# Designing a minibinder against a DUF1569 protein

A tryptophan, the second of an adjacent pair, stands out at the binding site of our target, the DUF1569 domain-containing protein from Neorhodopirellula lusitana.

Target: MTRRKLNFDSLDEVIQEAQRLLASGYTRNGNWSLGQACRHMRLTIEANMDGYPWWMSITAPVRPLLRWLVLPKLLRGDSPAGLMTAGMFVPPDDMNDAEEIALLAEAVARFKGYQGRLYPHPGFGRLSHSEFERFHAMHAAHHLGFLA

Starting binder, 70 residues: LKESRDEVFRSADAVAGFISGYPDPGKSSSAGKPGASPSEQAELDRAYLRKLLTELIRAVEKFEKDLAKQ

Structure prediction before any mutation:
Amino acid sequence: MTRRKLNFDSLDEVIQEAQRLLASGYTRNGNWSLGQACRHMRLTIEANMDGYPWWMSITAPVRPLLRWLVLPKLLRGDSPAGLMTAGMFVPPDDMNDAEEIALLAEAVARFKGYQGRLYPHPGFGRLSHSEFERFHAMHAAHHLGFLA
Amino acid sequence: LKESRDEVFRSADAVAGFISGYPDPGKSSSAGKPGASPSEQAELDRAYLRKLLTELIRAVEKFEKDLAKQ
């Protein structure tokens, strides 16, 4: 399975790449369409502002370890292969690409203007707003990398 | 030592990936859709995370034991 190694500094670049893929058309090197990738990214960005399920708190004792061992790897684009994601983050089948890009853009605008306290990440704990933007951008880079 | 360290890295990746949404699309063929209600899906996710966390803790303990034999 081939994945482009994308590097985004901001969520604006994510929206630009999603729009480019829609306009040019794309091939799927992975299981998700552009709309599905956009929905997945939106769900994770919204959780950062709105909260995670309470049961994800069981990771709290290991968050410093995960932040030290895993987060730097993700931020440089060296995402591991073969991992399962929680089903709550799995997008439905049959998404409208343009509609989901618009919804993602709304969530990005909300995130960039967000003045509230962002929830600690269930894997990495407390990060600043700018650190979270970089993390979300690289998370999107991972998923958009499967579209060409 | 090297083996137990690598197990810690793999287990840490699995926990972080599960809760962060970094799936390998080539391996993730199941949609969470057929037959599972939202509460059933939450229960499955919670159980699986507990399994991954247990594996990570076990891997860390083994690595600490291997270090003590240094």

That tryptophan, target W55, meets the binder's second helix, while the binder's first helix and connecting loop cover neighbouring surfaces. All structures, and all verdicts on binding, are computed rather than measured.

Each round makes replacements in the parent, the best binder so far. Only a predicted improvement is carried forward.

## Round 1: D24G

Q: Binder loop residue D24 rests on target A81 and G82 and hydrogen-bonds to the G82 and L83 backbone. Is it correct to say that D24G outperforms the parent?

A: Incorrect; predicted performance is on par. Glycine only grazes these residues, so the lost bonds seem dispensable.

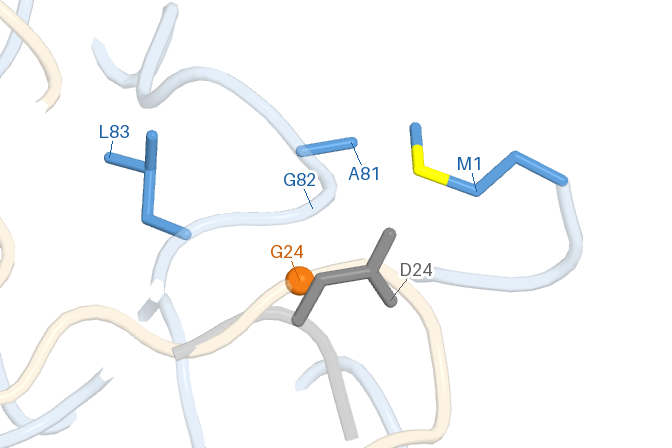
D24G near target A81, G82 and L83, with old side chains gray, new ones orange and target residues blue. Throughout, dashed lines are the polar contacts of just the one model drawn; some don't hold up in repeat predictions, and the text doesn't count them.

## Round 2: D13E, I19T

Q: In the first helix, D13 forms a salt bridge with target K73 and touches P80, while I19 meets target M56, P122 and G123. Do D13E and I19T help or hurt?

A: Neither, as modelled. E13 preserves the bridge and reaches target V70. T19 gives up M56 but hydrogen-bonds to the G123 backbone, perhaps an even trade.

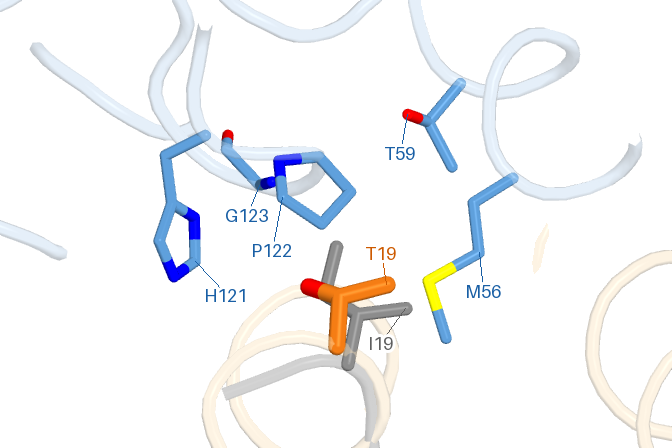
I19T beside target M56, P122 and G123.

## Round 3: S20R, P23A, G26S

Q: S20 hydrogen-bonds to target H121 and H139. Loop residue P23 contacts target W32, T85, H142 and H143, and G26 brushes target N31. Do S20R, P23A and G26S improve binding?

A: No, predicted binding is far worse. S26 bonds to N31, but A23 makes little contact, and R20 trades its bonds for packing against target L74, H121, F124 and F135. A charge among nonpolar residues or a looser loop could be responsible.

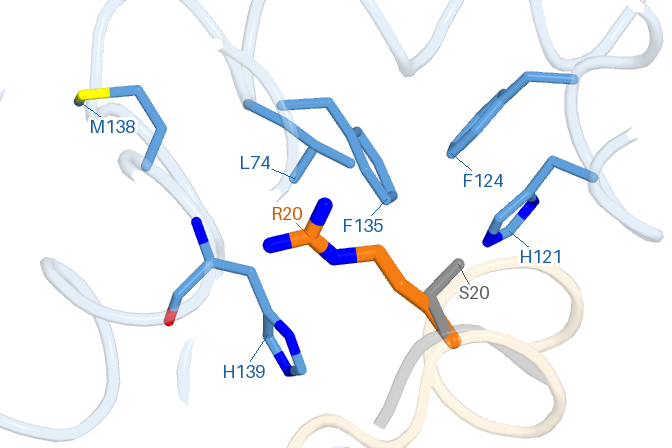
S20R among target L74, H121, F124 and F135.

## Round 4: P25R, K27H, D45L

Q: P25 meets target N31 and F146, and K27 skims N31. In the second helix, D45 touches target W55 and A86 and bonds to the G87 and M88 backbone. Does the P25R, K27H, D45L variant outperform the parent?

A: It is predicted to underperform. R25 keeps only F146, H27 meets target G82, and L45 cannot make aspartate's hydrogen bonds. Any of these might contribute.

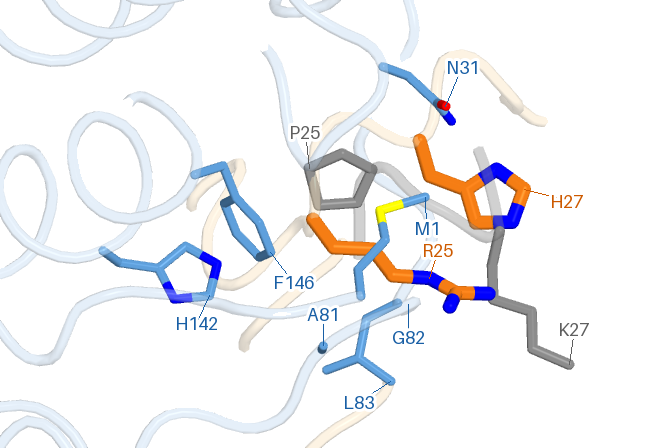
P25R and K27H near target N31, G82 and F146.

## Round 5: D24E, S28K, L56H

Q: D24 holds target A81 through L83, S28 grazes target N31, and second-helix L56 lies against target V62 and L65. Do D24E, S28K and L56H help or hurt?

A: They help in the prediction, making this the new parent. E24 touches G82, K28 brushes target L83 and M84, and H56 meets V62 and L66. Binder S29 and A31 gain backbone bonds to target T85, so a better-seated loop may explain the gain, though no single replacement can be credited.

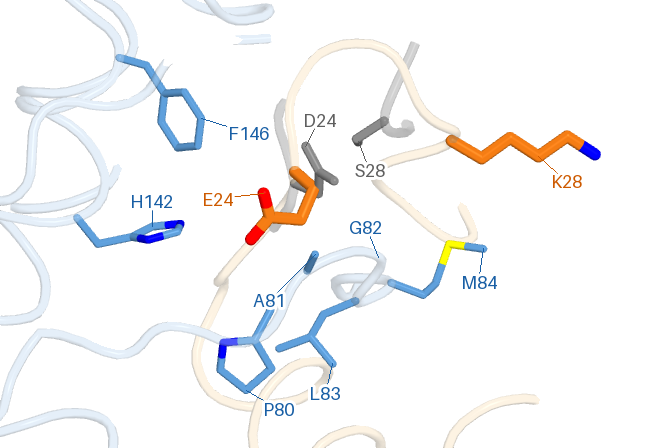
D24E and S28K near target G82, L83 and M84.

## Round 6: F18M, A31H, L53F

Q: F18, ending the first helix, lies along target M84, T85 and A86. Loop residue A31 bonds to T85, and second-helix L53 touches target I58 and V62. Do F18M, A31H and L53F strengthen binding?

A: No, computed binding weakens. F53 adds target T59, but M18 stops packing against M84 and H31 loses the T85 bond, plausibly loosening the grip on this target loop.

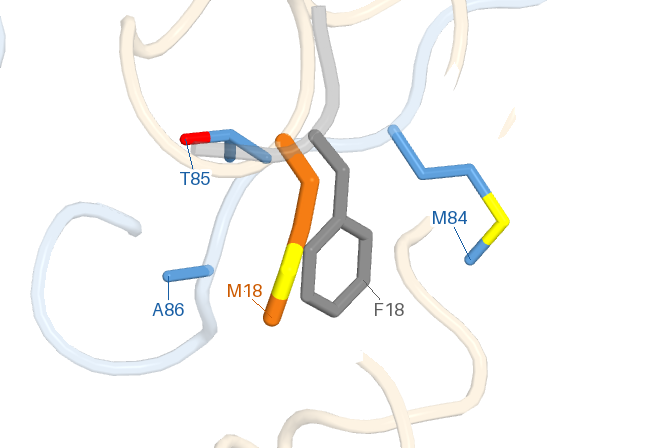
F18M beside target M84, T85 and A86.

## Round 7: H56F

Q: Binder H56 contacts target V62 and L66. Is it correct that H56F beats the parent?

A: Incorrect; the two are predicted to be comparable. Phenylalanine adds target L65 and L69, but hydrogen bonds to target T85 and M88 rearrange or disappear, possibly offsetting the extra packing.

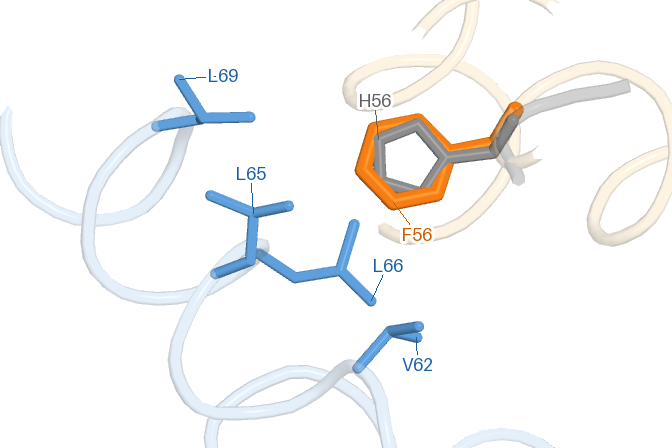
H56F against target V62, L65, L66 and L69.

## Round 8: F9T, Y48M

Q: First-helix F9 touches target L69, and second-helix Y48 touches target M84. Do F9T and Y48M help or hurt?

A: Neither, by prediction. T9 only skims target K73, while M48 retains M84. Neither position appears to need an aromatic ring.

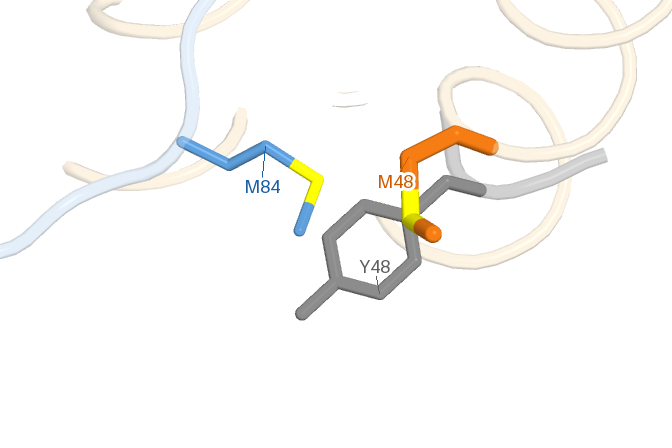
Y48M beside target M84.

## Round 9: S30R, R46A

Q: Loop residue S30 lightly brushes target M84, T85, G87 and V90, and second-helix R46 leans on target W55. Do S30R and R46A raise affinity?

A: No, expected affinity stays about the same. R30 settles against V90 and even A46 reaches W55, suggesting that this contact needs no long side chain.

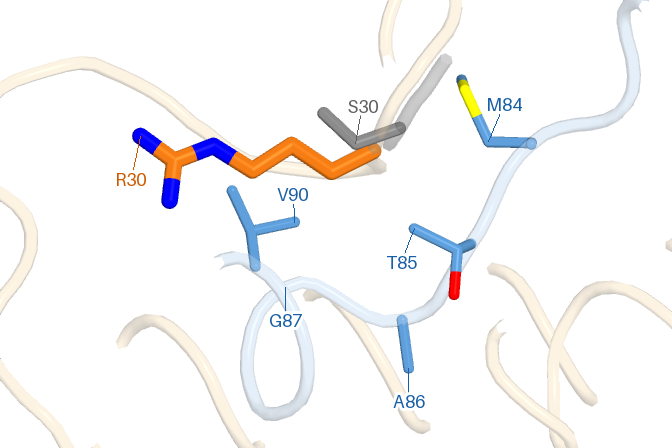
S30R near target M84, T85 and V90.

## Round 10: S20K, S29N, R46E

Q: S20 and S29 make backbone bonds to target H139 and T85 respectively, and R46 touches target W55. Does the S20K, S29N, R46E variant outperform the parent?

A: No; it underperforms in the model. N29 and E46 keep those contacts, while K20 extends among target L74, F124 and F135. As with arginine, partly burying a charge may be costly, although its effect is not isolated.

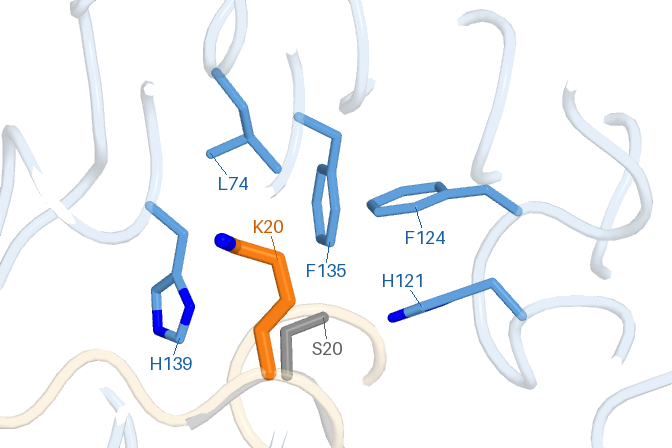
S20K among target L74, F124, F135 and H139.

## Round 11: F9I, I19V

Q: F9 rests on target L69, and I19 on target M56, P122 and G123. Do F9I and I19V help or hurt?

A: They are predicted to help, and the variant becomes the parent. I9 just reaches target K73, and V19 retains M56 and P122. With no added packing, the contacts do not explain the improvement.

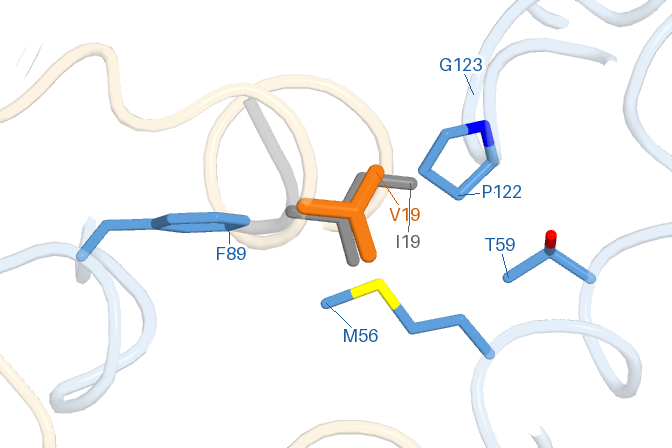
I19V beside target M56, P122 and G123.

## Round 12: V8L, V15I, F18E

Q: In the first helix, V8 grazes target L69, V15 touches target L66, and F18 covers target M84 through A86. Do V8L, V15I and F18E make a better binder?

A: No, predicted binding falls sharply, and no reliable bound arrangement emerges. Exchanging a ring for a charge is the most drastic change and the likeliest cause, but the other replacements may contribute.

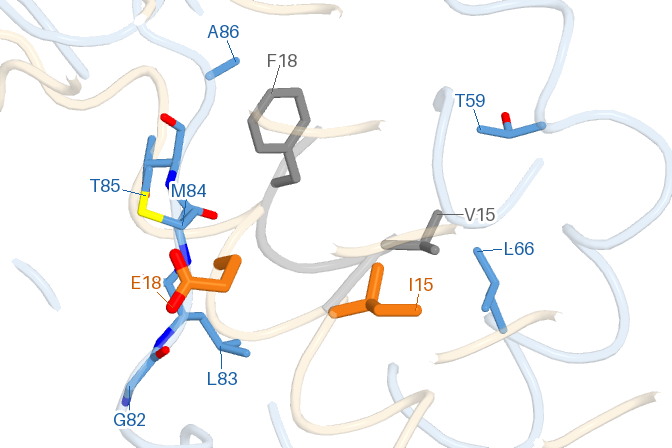
F18E and V15I laid onto the parent's pose, near target L66, M84, T85 and A86.

## Round 13: F18W, S20N, G26L

Q: F18 covers target M84 through A86, while S20 and G26 make backbone bonds to target H139 and N31 respectively. Is it correct that F18W, S20N and G26L together beat the parent?

A: Incorrect; predicted binding is weaker. W18 keeps the packing, N20 turns to target H121 and F135, and L26 trades N31 for G82. Binder P23 loses target W32 and H143, so the added bulk may displace the loop.

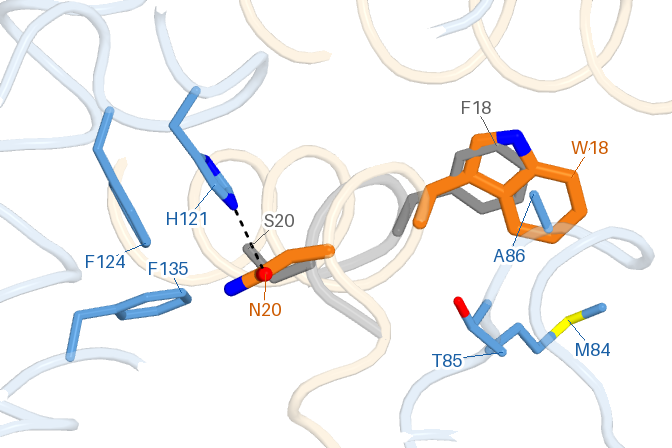
F18W and S20N near target M84, T85, H121 and F135.

## Round 14: I9L

Q: Binder I9 makes only glancing contact with target K73. Does I9L help or hurt?

A: Neither, computationally. Leucine restores contact with target L69, which apparently contributes little.

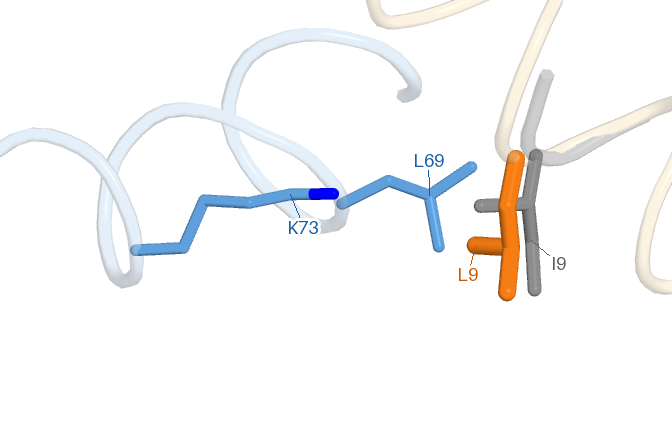
I9L near target L69 and K73.

## Round 15: A31P

Q: In this parent, binder A31 only brushes target M84 and T85. Does A31P improve binding?

A: Yes, predicted binding goes up, and this becomes the parent. Proline nestles against M84, and its ring restricts the backbone, which may hold the loop in its bound shape.

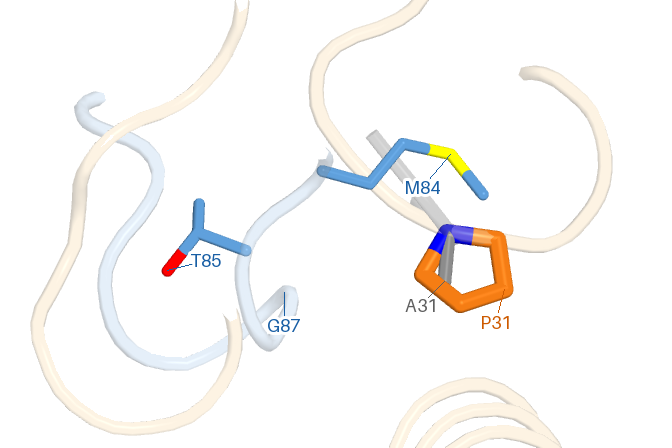
A31P beside target M84, T85 and G87.

## Round 16: K27L

Q: Loop residue K27 bonds through its backbone to target N31. Does K27L outperform the parent?

A: No; it is predicted to underperform. Leucine keeps the bond and adds target G82, so the contacts do not account for the decline. This position may prefer lysine's charge or flexibility.

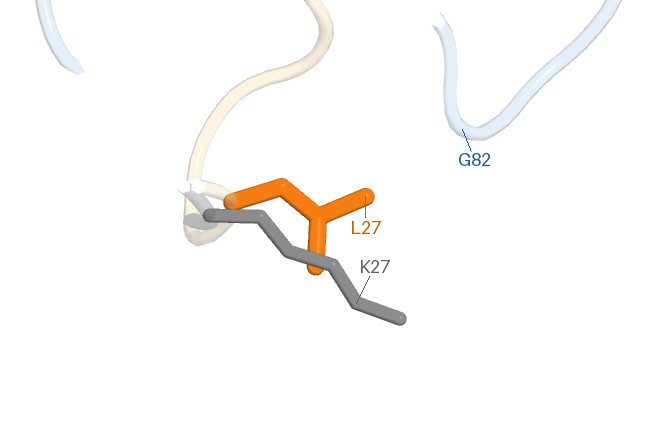
K27L beside target G82.

## Round 17: F18S

Q: F18 lies across target M84, T85 and A86, with backbone bonds to the latter two. Does F18S help or hurt?

A: It hurts predicted binding severely, leaving no dependable pose. Serine offers the same backbone groups, so the large nonpolar side chain is probably what anchors this segment.

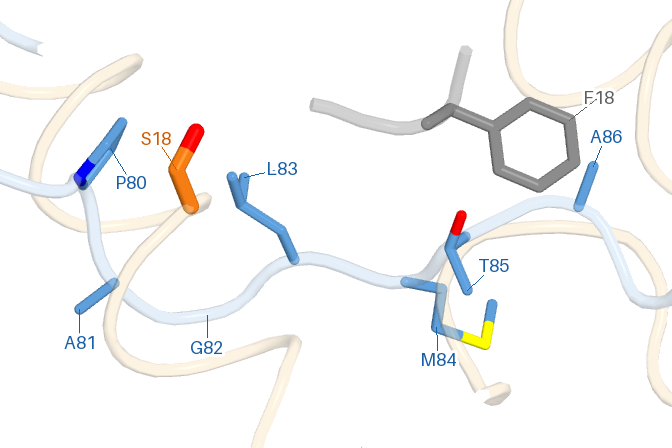
F18S laid onto the parent's pose, near target M84, T85 and A86.

## Round 18: A16G, Y22L

Q: First-helix A16 touches target V70 and F124, and loop residue Y22 sits among target L74, S79, F135, H139 and H142. Do A16G and Y22L tighten binding?

A: No, modelled binding is far worse. G16 merely skims target L66, while L22 keeps H142 but shifts toward target P80 and L83. Vacated space and glycine's tendency to destabilize helices are both plausible causes.

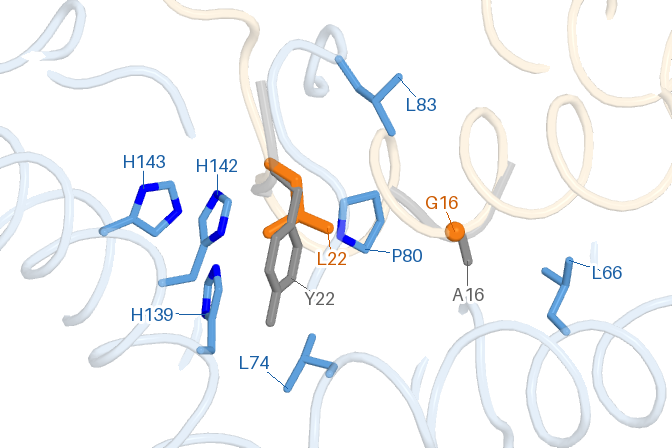
Y22L and A16G near target L66, L74, P80 and H142.

## The final design

The best design comes from round 15 and carries F9I, I19V, D24E, S28K, A31P and L56H. It is predicted to bind far better than the starting binder, with a confidently modelled interface.

Final binder: LKESRDEVIRSADAVAGFVSGYPEPGKKSSPGKPGASPSEQAELDRAYLRKLLTEHIRAVEKFEKDLAKQ

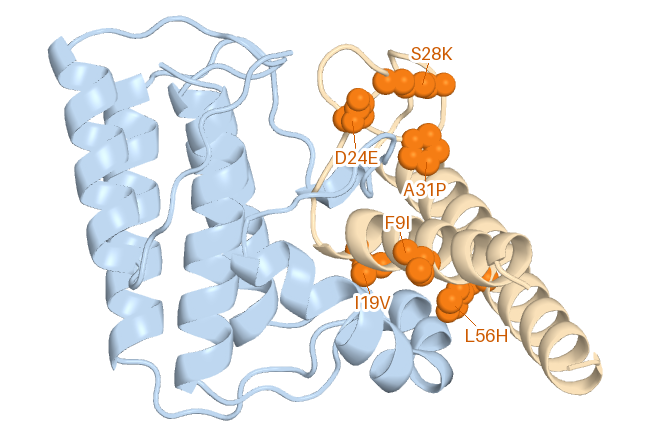
The final complex, with the target pale blue, the binder pale orange and side chains changed from the start as orange spheres.

## What this target wants

The predictions favor phenylalanine at binder position 18, across target M84 through A86. Serine alone sharply weakens predicted binding, and no variant with another residue there matches its parent. They also favor keeping A16 against target V70 and F124, and Y22 among target L74, F135 and H139, although these are tested only together.

In and around the binder loop, the models favor small S20, G21's backbone bonds to target histidines, P23, P25, G26, K27 and a proline at 31. Of these, only positions 27 and 31 are tested alone, and G21 is never varied. Binder V19 supplies compact nonpolar contact with target M56 and P122. In the second helix, D45 bonds to the target G87 backbone, while L49 and L53 cover the greasy stretch from target W55 to V62.

Binder positions 9, 24, 30, 46, 48 and 56 appear more tolerant. The predictions argue against small or charged residues at 18, larger ones at 20, leucine at 27, and assuming that extra hydrophobic contact will improve binding.